Mutating a nanobody against a Mesorhizobium VbhA domain-containing antitoxin

Target sequence: MSVTDQALRYGILSAKELALLSRAFDTACRQRLVDDHSLEAEIIAEEIVAAYRHGVRSEDELIKAAGTSSHIG

Starting nanobody: QVQLQESGGGLVQPGGSLRLSCAASGSTSSISSMGWYRQVPGKERELVATIFSDGGTLFADSARGRFTISRGNAKNTVYLQMNNLKPEDTAVYYCWSSLSYYSGALTWGQGTQVTVSS

The two are predicted to dock like this:
Amino acid sequence: MSVTDQALRYGILSAKELALLSRAFDTACRQRLVDDHSLEAEIIAEEIVAAYRHGVRSEDELIKAAGTSSHIG
Amino acid sequence: QVQLQESGGGLVQPGGSLRLSCAASGSTSSISSMGWYRQVPGKERELVATIFSDGGTLFADSARGRFTISRGNAKNTVYLQMNNLKPEDTAVYYCWSSLSYYSGALTWGQGTQVTVSS
């Protein structure tokens, strides 16, 4: 399930916010060399949507919430 | 790549109905969800309705009860039936799709004008 579909199901309806989440997902997958139709990508998508639901709104912080920063730490 | 083409917009009186269609072409096996956003000049695009790959639907509060969304058998076409139209429904309606394997690629049509006026 794409990050966009997950966001819509959780009630994130703004086109701008969907684009934000999609950009964060693409960047997170690219940084981690993760194929965007893999199980790892689905986990990244879930983490980004969860961060958004908990108040994260910055693209950089959404990317970090997907484990890119905490993984490298 | 996926291309989206809307049709069915036009001028209608308050209380009237329109049926919008959106046809996808290109790499359509990648499509997951399809739906509709609309935009009034000077405002952000707002969701109208979405239909997911499993057949589930989602409607904005302004559309619930008046609009229905359906998908063709091949999942390459989405339809928005709009009933009891009001002047507030006047907008450009954009077809939208999500991709199963390309979550960062939001695909939009070019839009179709719906005008509700007496």

The site was a largely helical surface of the target. In the starting model, the binder's S32 and S33 (CDR1) hydrogen-bonded to target D5. In CDR2, F52 lay against target D5, L8 and R9, and D54 formed a salt bridge with that arginine. CDR3 reached from target T4 and L18 to S22, F25, D26 and H37, while the framework met target L13, A15 and K16.

Numbering is sequential along each chain, with no antibody scheme. All structures and binding effects here were predicted by computer, and none is an experimental result.

Candidate 1. On a quick pass, L99G seemed to help predicted binding. This CDR3 position only grazed target S2 with either residue, so the gain was probably indirect: glycine may have let the loop settle differently. Binder Y102 gained contact with target A41 and a hydrogen bond to E42, and binder S103 bonded to target D26, although contacts with target T4 and A19 were lost. This became the working design.

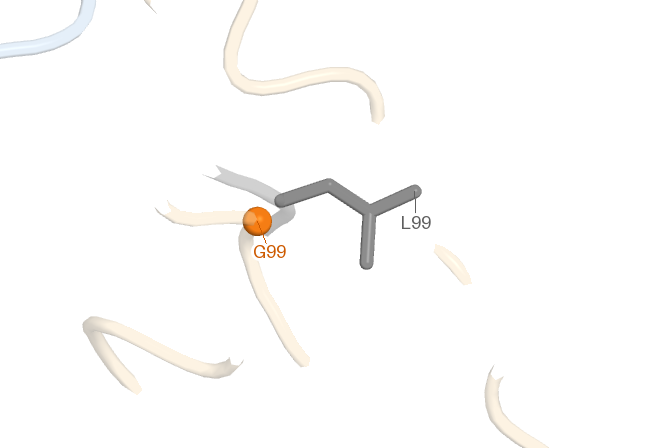
L99G, with no target residue near enough to draw; in close-ups the old side chain is gray, the new one orange and target residues blue. In every panel, a dashed line is a polar contact in that particular model; the text counts only contacts that most of the models share.

Candidate 2. Once G56D+L58Q+Y102L was made, the predicted interaction stayed about the same. In CDR2, D56 added a salt bridge to target R9, and Q58 replaced faint contacts with a hydrogen bond to the backbone of target L8. In CDR3, L102 stayed against target F25, A41 and E42 but gave up the tyrosine's H37 contact and E42 hydrogen bond. Gains and losses may have cancelled, and nothing was carried forward.

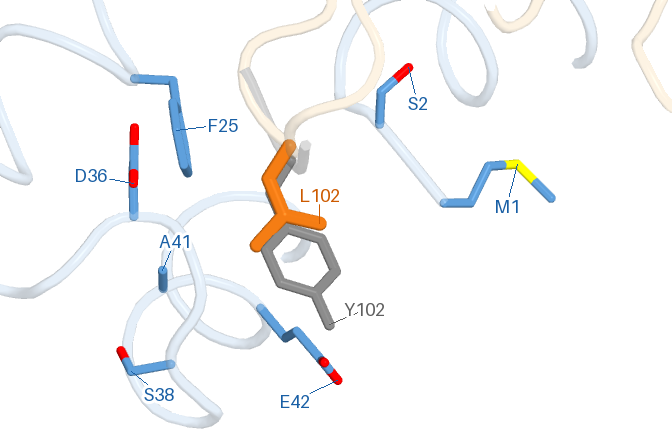
Y102L beside target F25, A41 and E42.

Candidate 3. S32L+S33R+G104S was likely very detrimental to predicted binding. Both CDR1 serines had hydrogen-bonded to target D5, and in the working design the backbone of binder G104 bonded to target T4. No reliable pose emerged, so there were no new contacts to inspect. Crowding from the larger side chains was one possible cause.

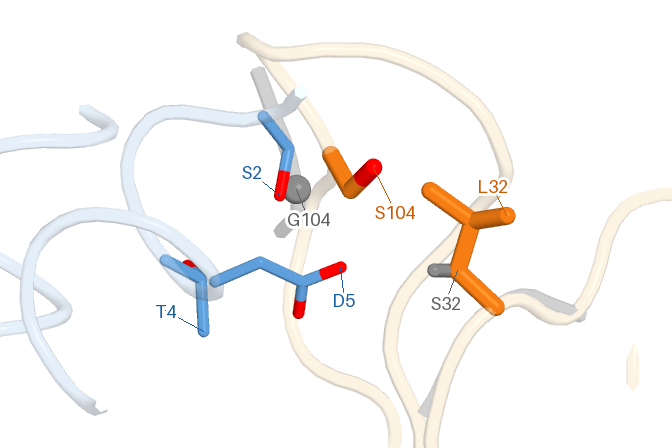
G104S and S32L laid onto the earlier pose, near target S2, T4 and D5.

Candidate 4. S33L+Y102L+L106I gave a better predicted binder and became the working design. L33 rested against target D5 instead of hydrogen-bonding to it. L102 kept its backbone bond to target V3 and its contacts with F25, A41 and E42. I106 touched target L18, while binder W96 regained target T4. Binder S32, S98 and S103 each lost a hydrogen bond, so closer nonpolar fit may have outweighed polar bonds here, though no single mutation could be credited.

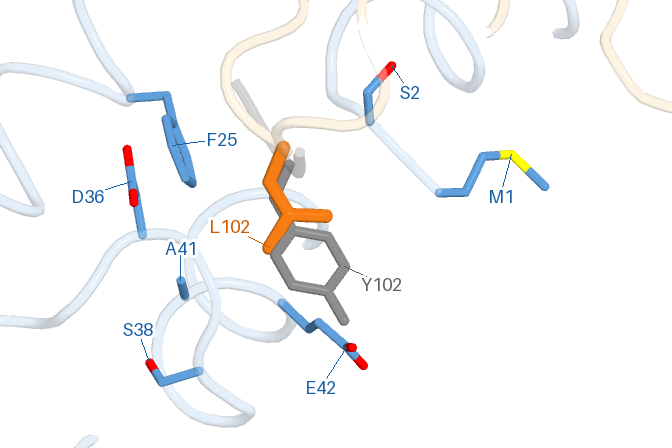
Y102L among target M1, F25, A41 and E42.

Candidate 5. A quick pass on the reversion L102Y suggested it was neutral for predicted binding. Tyrosine added contacts with target M1 and H37 and a hydrogen bond to E42, to no evident benefit. What both residues shared, the V3 backbone bond and the fit against F25, A41 and E42, probably mattered more. This also pointed to S33L, L106I or both as the source of the previous gain. Leucine stayed.

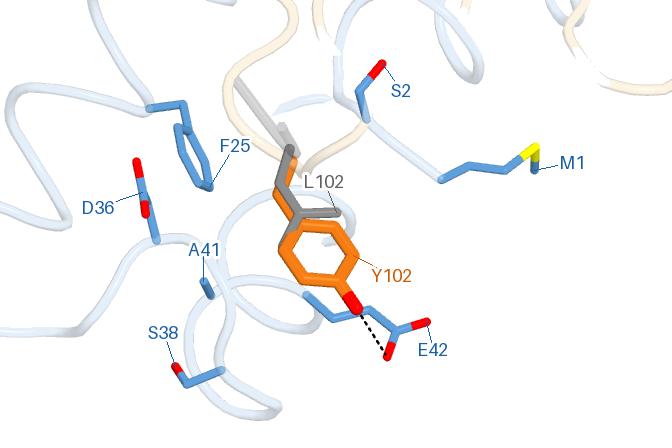
L102Y beside target M1, F25, A41 and E42.

Candidate 6. Once G104S was made on its own, the modelled interaction was undermined. Serine hydrogen-bonded to target S22 and D26, but the glycine's backbone bond to T4 disappeared. Binder L102 also lost target V3, A41 and E42, touching C29 instead. A side chain at 104 apparently displaced the loop, costing more than the new bonds returned, so glycine was kept.

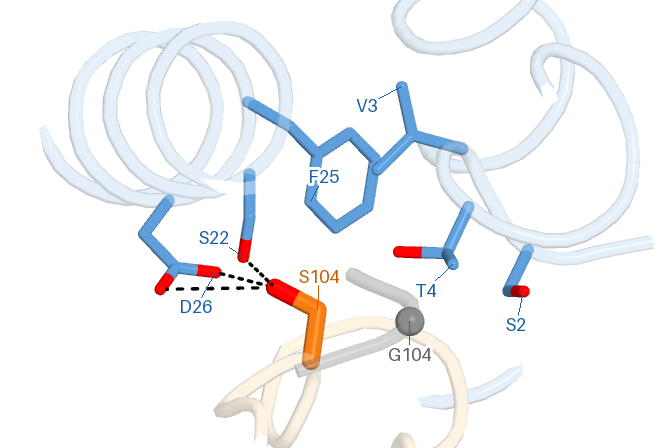
G104S among target V3, T4, S22 and D26.

Candidate 7. Y101R was likely beneficial for predicted binding. The CDR3 tyrosine had leaned against target H37, whereas arginine formed a salt bridge with neighboring D36. A long, positively charged side chain plausibly suited this acidic loop better than a ring did. R101 joined the working design.

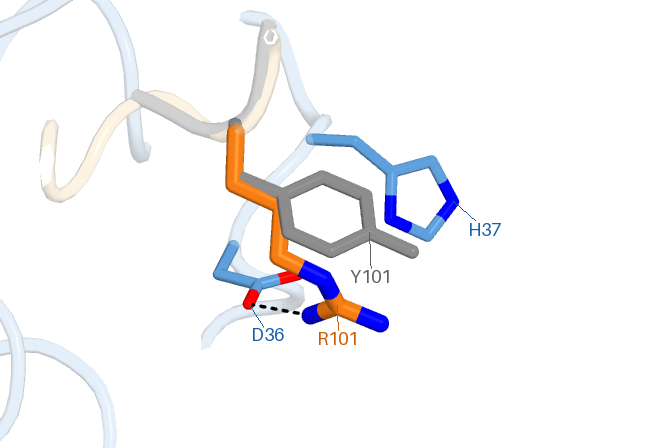
Y101R next to target D36 and H37.

Candidate 8. L58F+S103D+I106V gave a much worse predicted binder, and the complex could not be modelled with confidence. Binder L58 had touched target L8, S103 had met target S22 and F25, and I106 had covered target T4 and L18. An aspartate near target D26 may have been repelled, and valine offered less bulk, but the effects could not be separated.

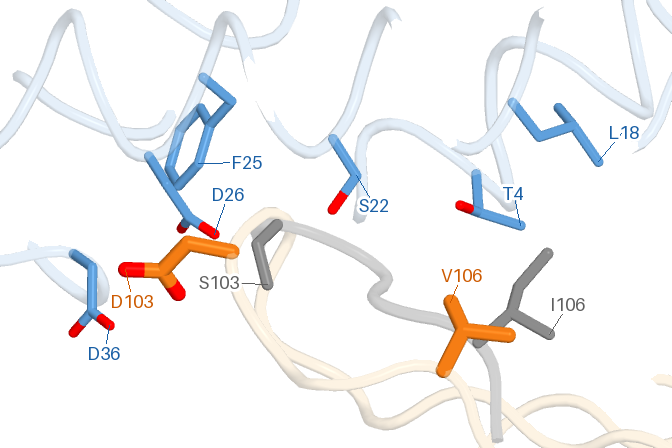
S103D and I106V laid onto the earlier pose, near target T4, L18, S22, F25 and D26.

Candidate 9. At first pass, L102D seemed to hurt predicted binding badly. The leucine's backbone bond to target V3 and its contacts with F25, H37, A41 and E42 gave way to a backbone bond to D36. Binder R101 lost its salt bridge, and S103 left target S22 and F25. A short, negative side chain probably fitted poorly in a partly nonpolar pocket bordered by acids, and the loop's other contacts went with it.

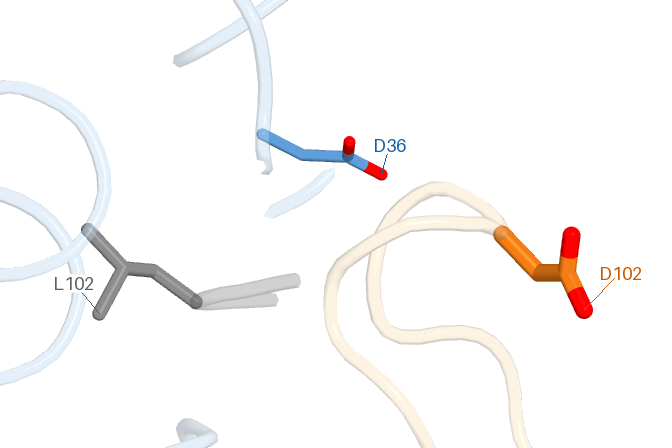
L102D near target D36, with the old binder laid onto the new pose.

Candidate 10. Once L33M+R101Y+L102I was made, the computed interaction was severely weakened. M33 reached target T4 and L8 as well as D5, but Y101 touched target D36 and H37 without a salt bridge. I102 left the pocket much as aspartate had, and binder S103 and G104 lost their backbone bonds. Isoleucine branches close to the backbone, so shape may have mattered as much as hydrophobicity, though it was not tested alone.

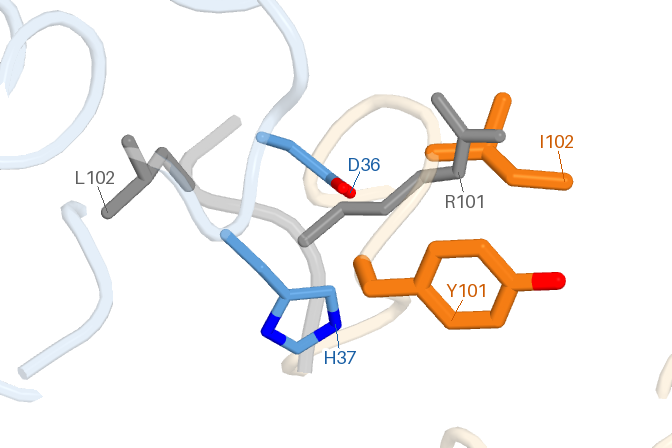
L102I and R101Y near target D36 and H37, with the old binder laid onto the new pose.

Candidate 11. L33I+R101G+L102R was likely detrimental to predicted binding. I33 added contact with target L8. R102 stayed in the pocket, keeping the bond to target V3 and adding a salt bridge to E42. G101, however, only brushed the target. Losing the salt bridge to target D36 was a plausible cost, but either of the other mutations could have contributed.

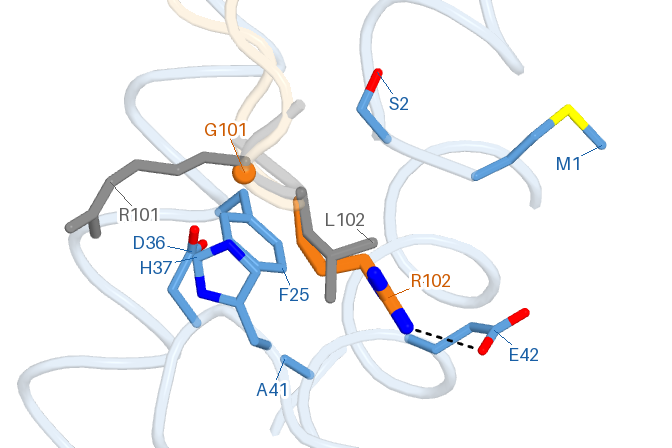
L102R and R101G near target F25, D36, H37 and E42.

Candidate 12. L58Q+S98T gave a better predicted binder, and both mutations entered the working design. Q58 exchanged a nonpolar contact with target L8 for a hydrogen bond to its backbone. In CDR3, T98 sat against target T4, which serine had hardly reached, presumably helped by its extra methyl group. Binder W96 lost its own T4 contact. Since L58Q had also appeared in the neutral candidate 2, its share of the gain was uncertain.

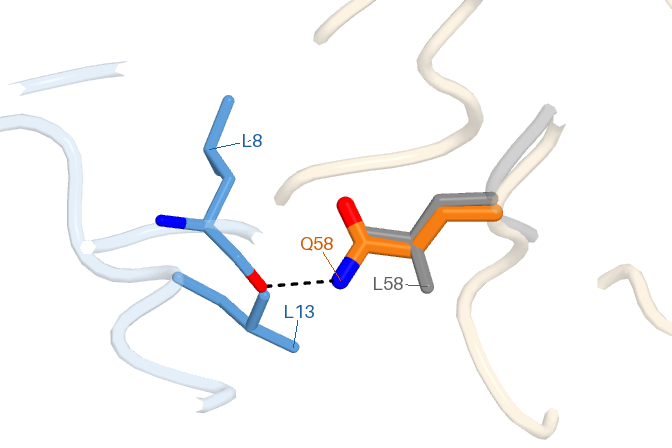
L58Q beside target L8 and L13.

Candidate 13. On a quick pass, F52L+D54S+G104A seemed to hurt predicted binding heavily, leaving no trustworthy pose. It removed the ring lying across target D5, L8 and R9, the charge paired with R9, and the glycine whose backbone bonded to T4. Any of these could have mattered, and the result was consistent with the earlier cost of a side chain at binder position 104.

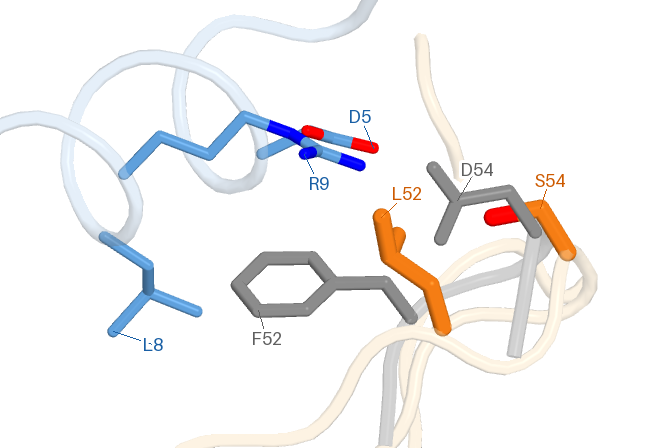
F52L and D54S laid onto the earlier pose, near target D5, L8 and R9.

Candidate 14. Once L33N was made, the predicted interaction was sharply undermined. Leucine had sat against target D5, while the similarly sized asparagine scarcely met it. Asparagine apparently supplied neither leucine's nonpolar fit nor the original serine's hydrogen bond. That one lost contact did not fully explain so large a drop.

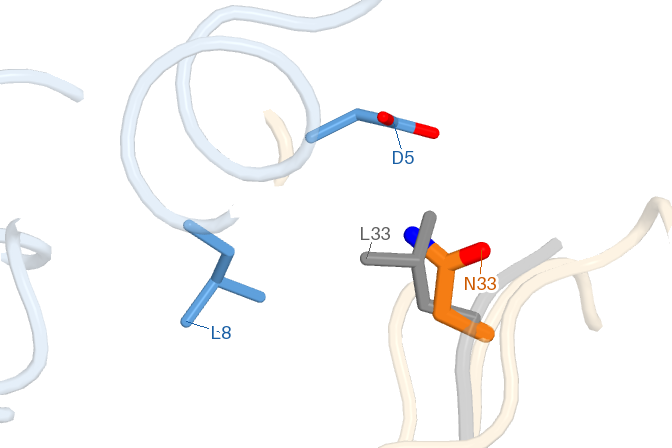
L33N beside target D5 and L8.

Candidate 15. F52M+S103M+A105L was likely highly detrimental to predicted binding, with no dependable model of the complex. Binder F52 lost its ring again, while S103, which had met target S22 and F25, and A105, which had skimmed S22, both grew. The CDR3 loop may have lacked room for that bulk against the target helix.

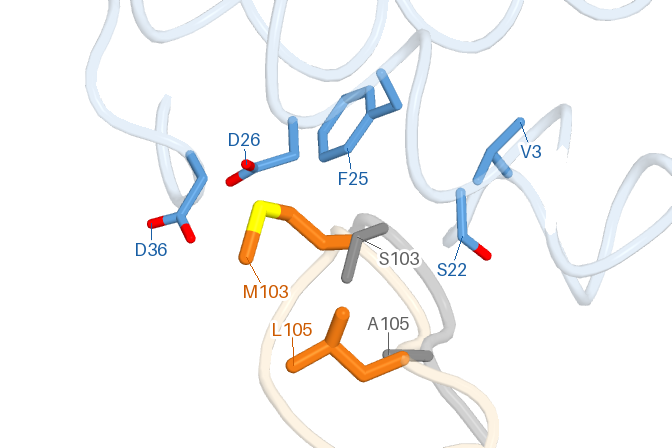
S103M and A105L near target S22, F25 and D26.

Candidate 16. Q58F gave a worse predicted binder. Phenylalanine touched target L13 but could not make the glutamine's hydrogen bond to the L8 backbone, and binder I106 lost contact with target T4. This suggested that a hydrogen-bonding side chain served position 58 better than an aromatic one, so glutamine stayed.

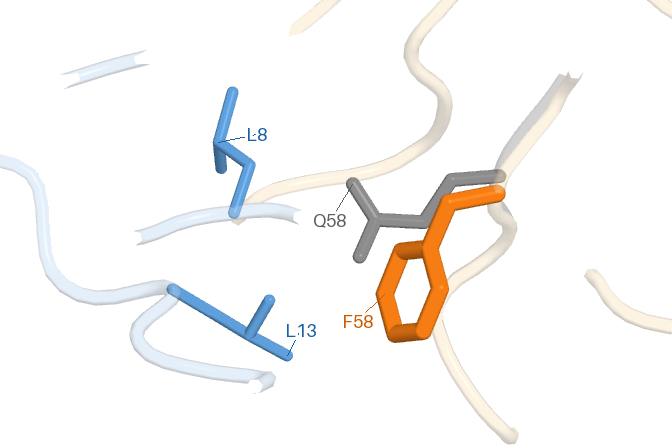
Q58F beside target L8 and L13.

Candidate 17. A quick pass on F52Y+R101A indicated much weaker predicted binding. Y52 touched the same target residues as phenylalanine (D5, L8 and R9), while A101 lost the salt bridge to target D36 and only grazed S2. The missing bridge was the visible cost. The added hydroxyl at 52 may also have been unwelcome, but the contacts did not show it.

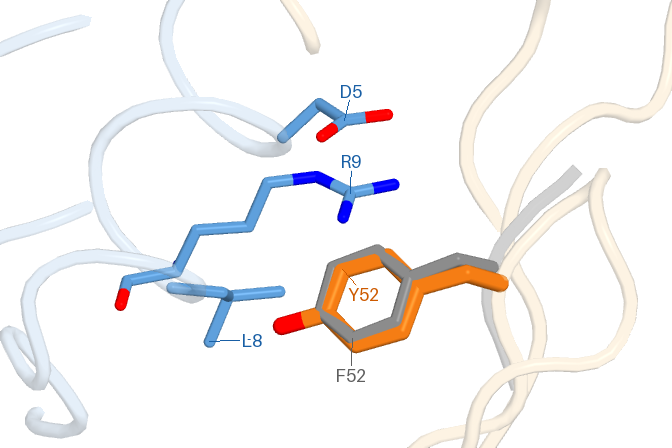
F52Y against target D5, L8 and R9.

The best design overall was candidate 12, carrying S33L+L58Q+S98T+L99G+Y101R+Y102L+L106I. It had a confidently modelled interface and was predicted to bind far better than the starting nanobody.

Final sequence: QVQLQESGGGLVQPGGSLRLSCAASGSTSSISLMGWYRQVPGKERELVATIFSDGGTQFADSARGRFTISRGNAKNTVYLQMNNLKPEDTAVYYCWSTGSRLSGAITWGQGTQVTVSS

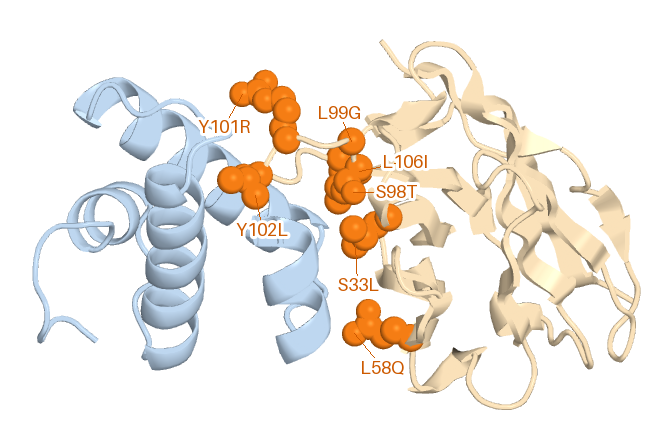
The whole final complex, with the target pale blue, the binder pale orange and side chains that differ from the start as orange spheres.

For this target, the predictions favored close side-chain contact along the helix bearing T4, D5, L8 and R9. On the binder, that meant leucine at 33, phenylalanine at 52, tryptophan at 96, threonine at 98 and isoleucine at 106, with D54 pairing with target R9 and Q58 bonding to the target L8 backbone. Binder Y37, L47 and W108 covered target L13 and A15. Those framework residues and W96 were never varied, and 52, 54, 98 and 106 changed only in combinations, so the evidence there was weaker.

In CDR3, the models favored glycine at 99 and 104, arginine at 101 facing target D36, and leucine or tyrosine at 102, seated against target F25, A41 and E42 with its backbone bonded to V3. The single mutations they disfavored were asparagine at 33, phenylalanine at 58, aspartate at 102 and serine at 104. More tentatively, they argued against isoleucine at 102 and against charge or bulk in place of S103. Extra hydrogen bonds brought no predicted gain when they came at the cost of the loop's fit.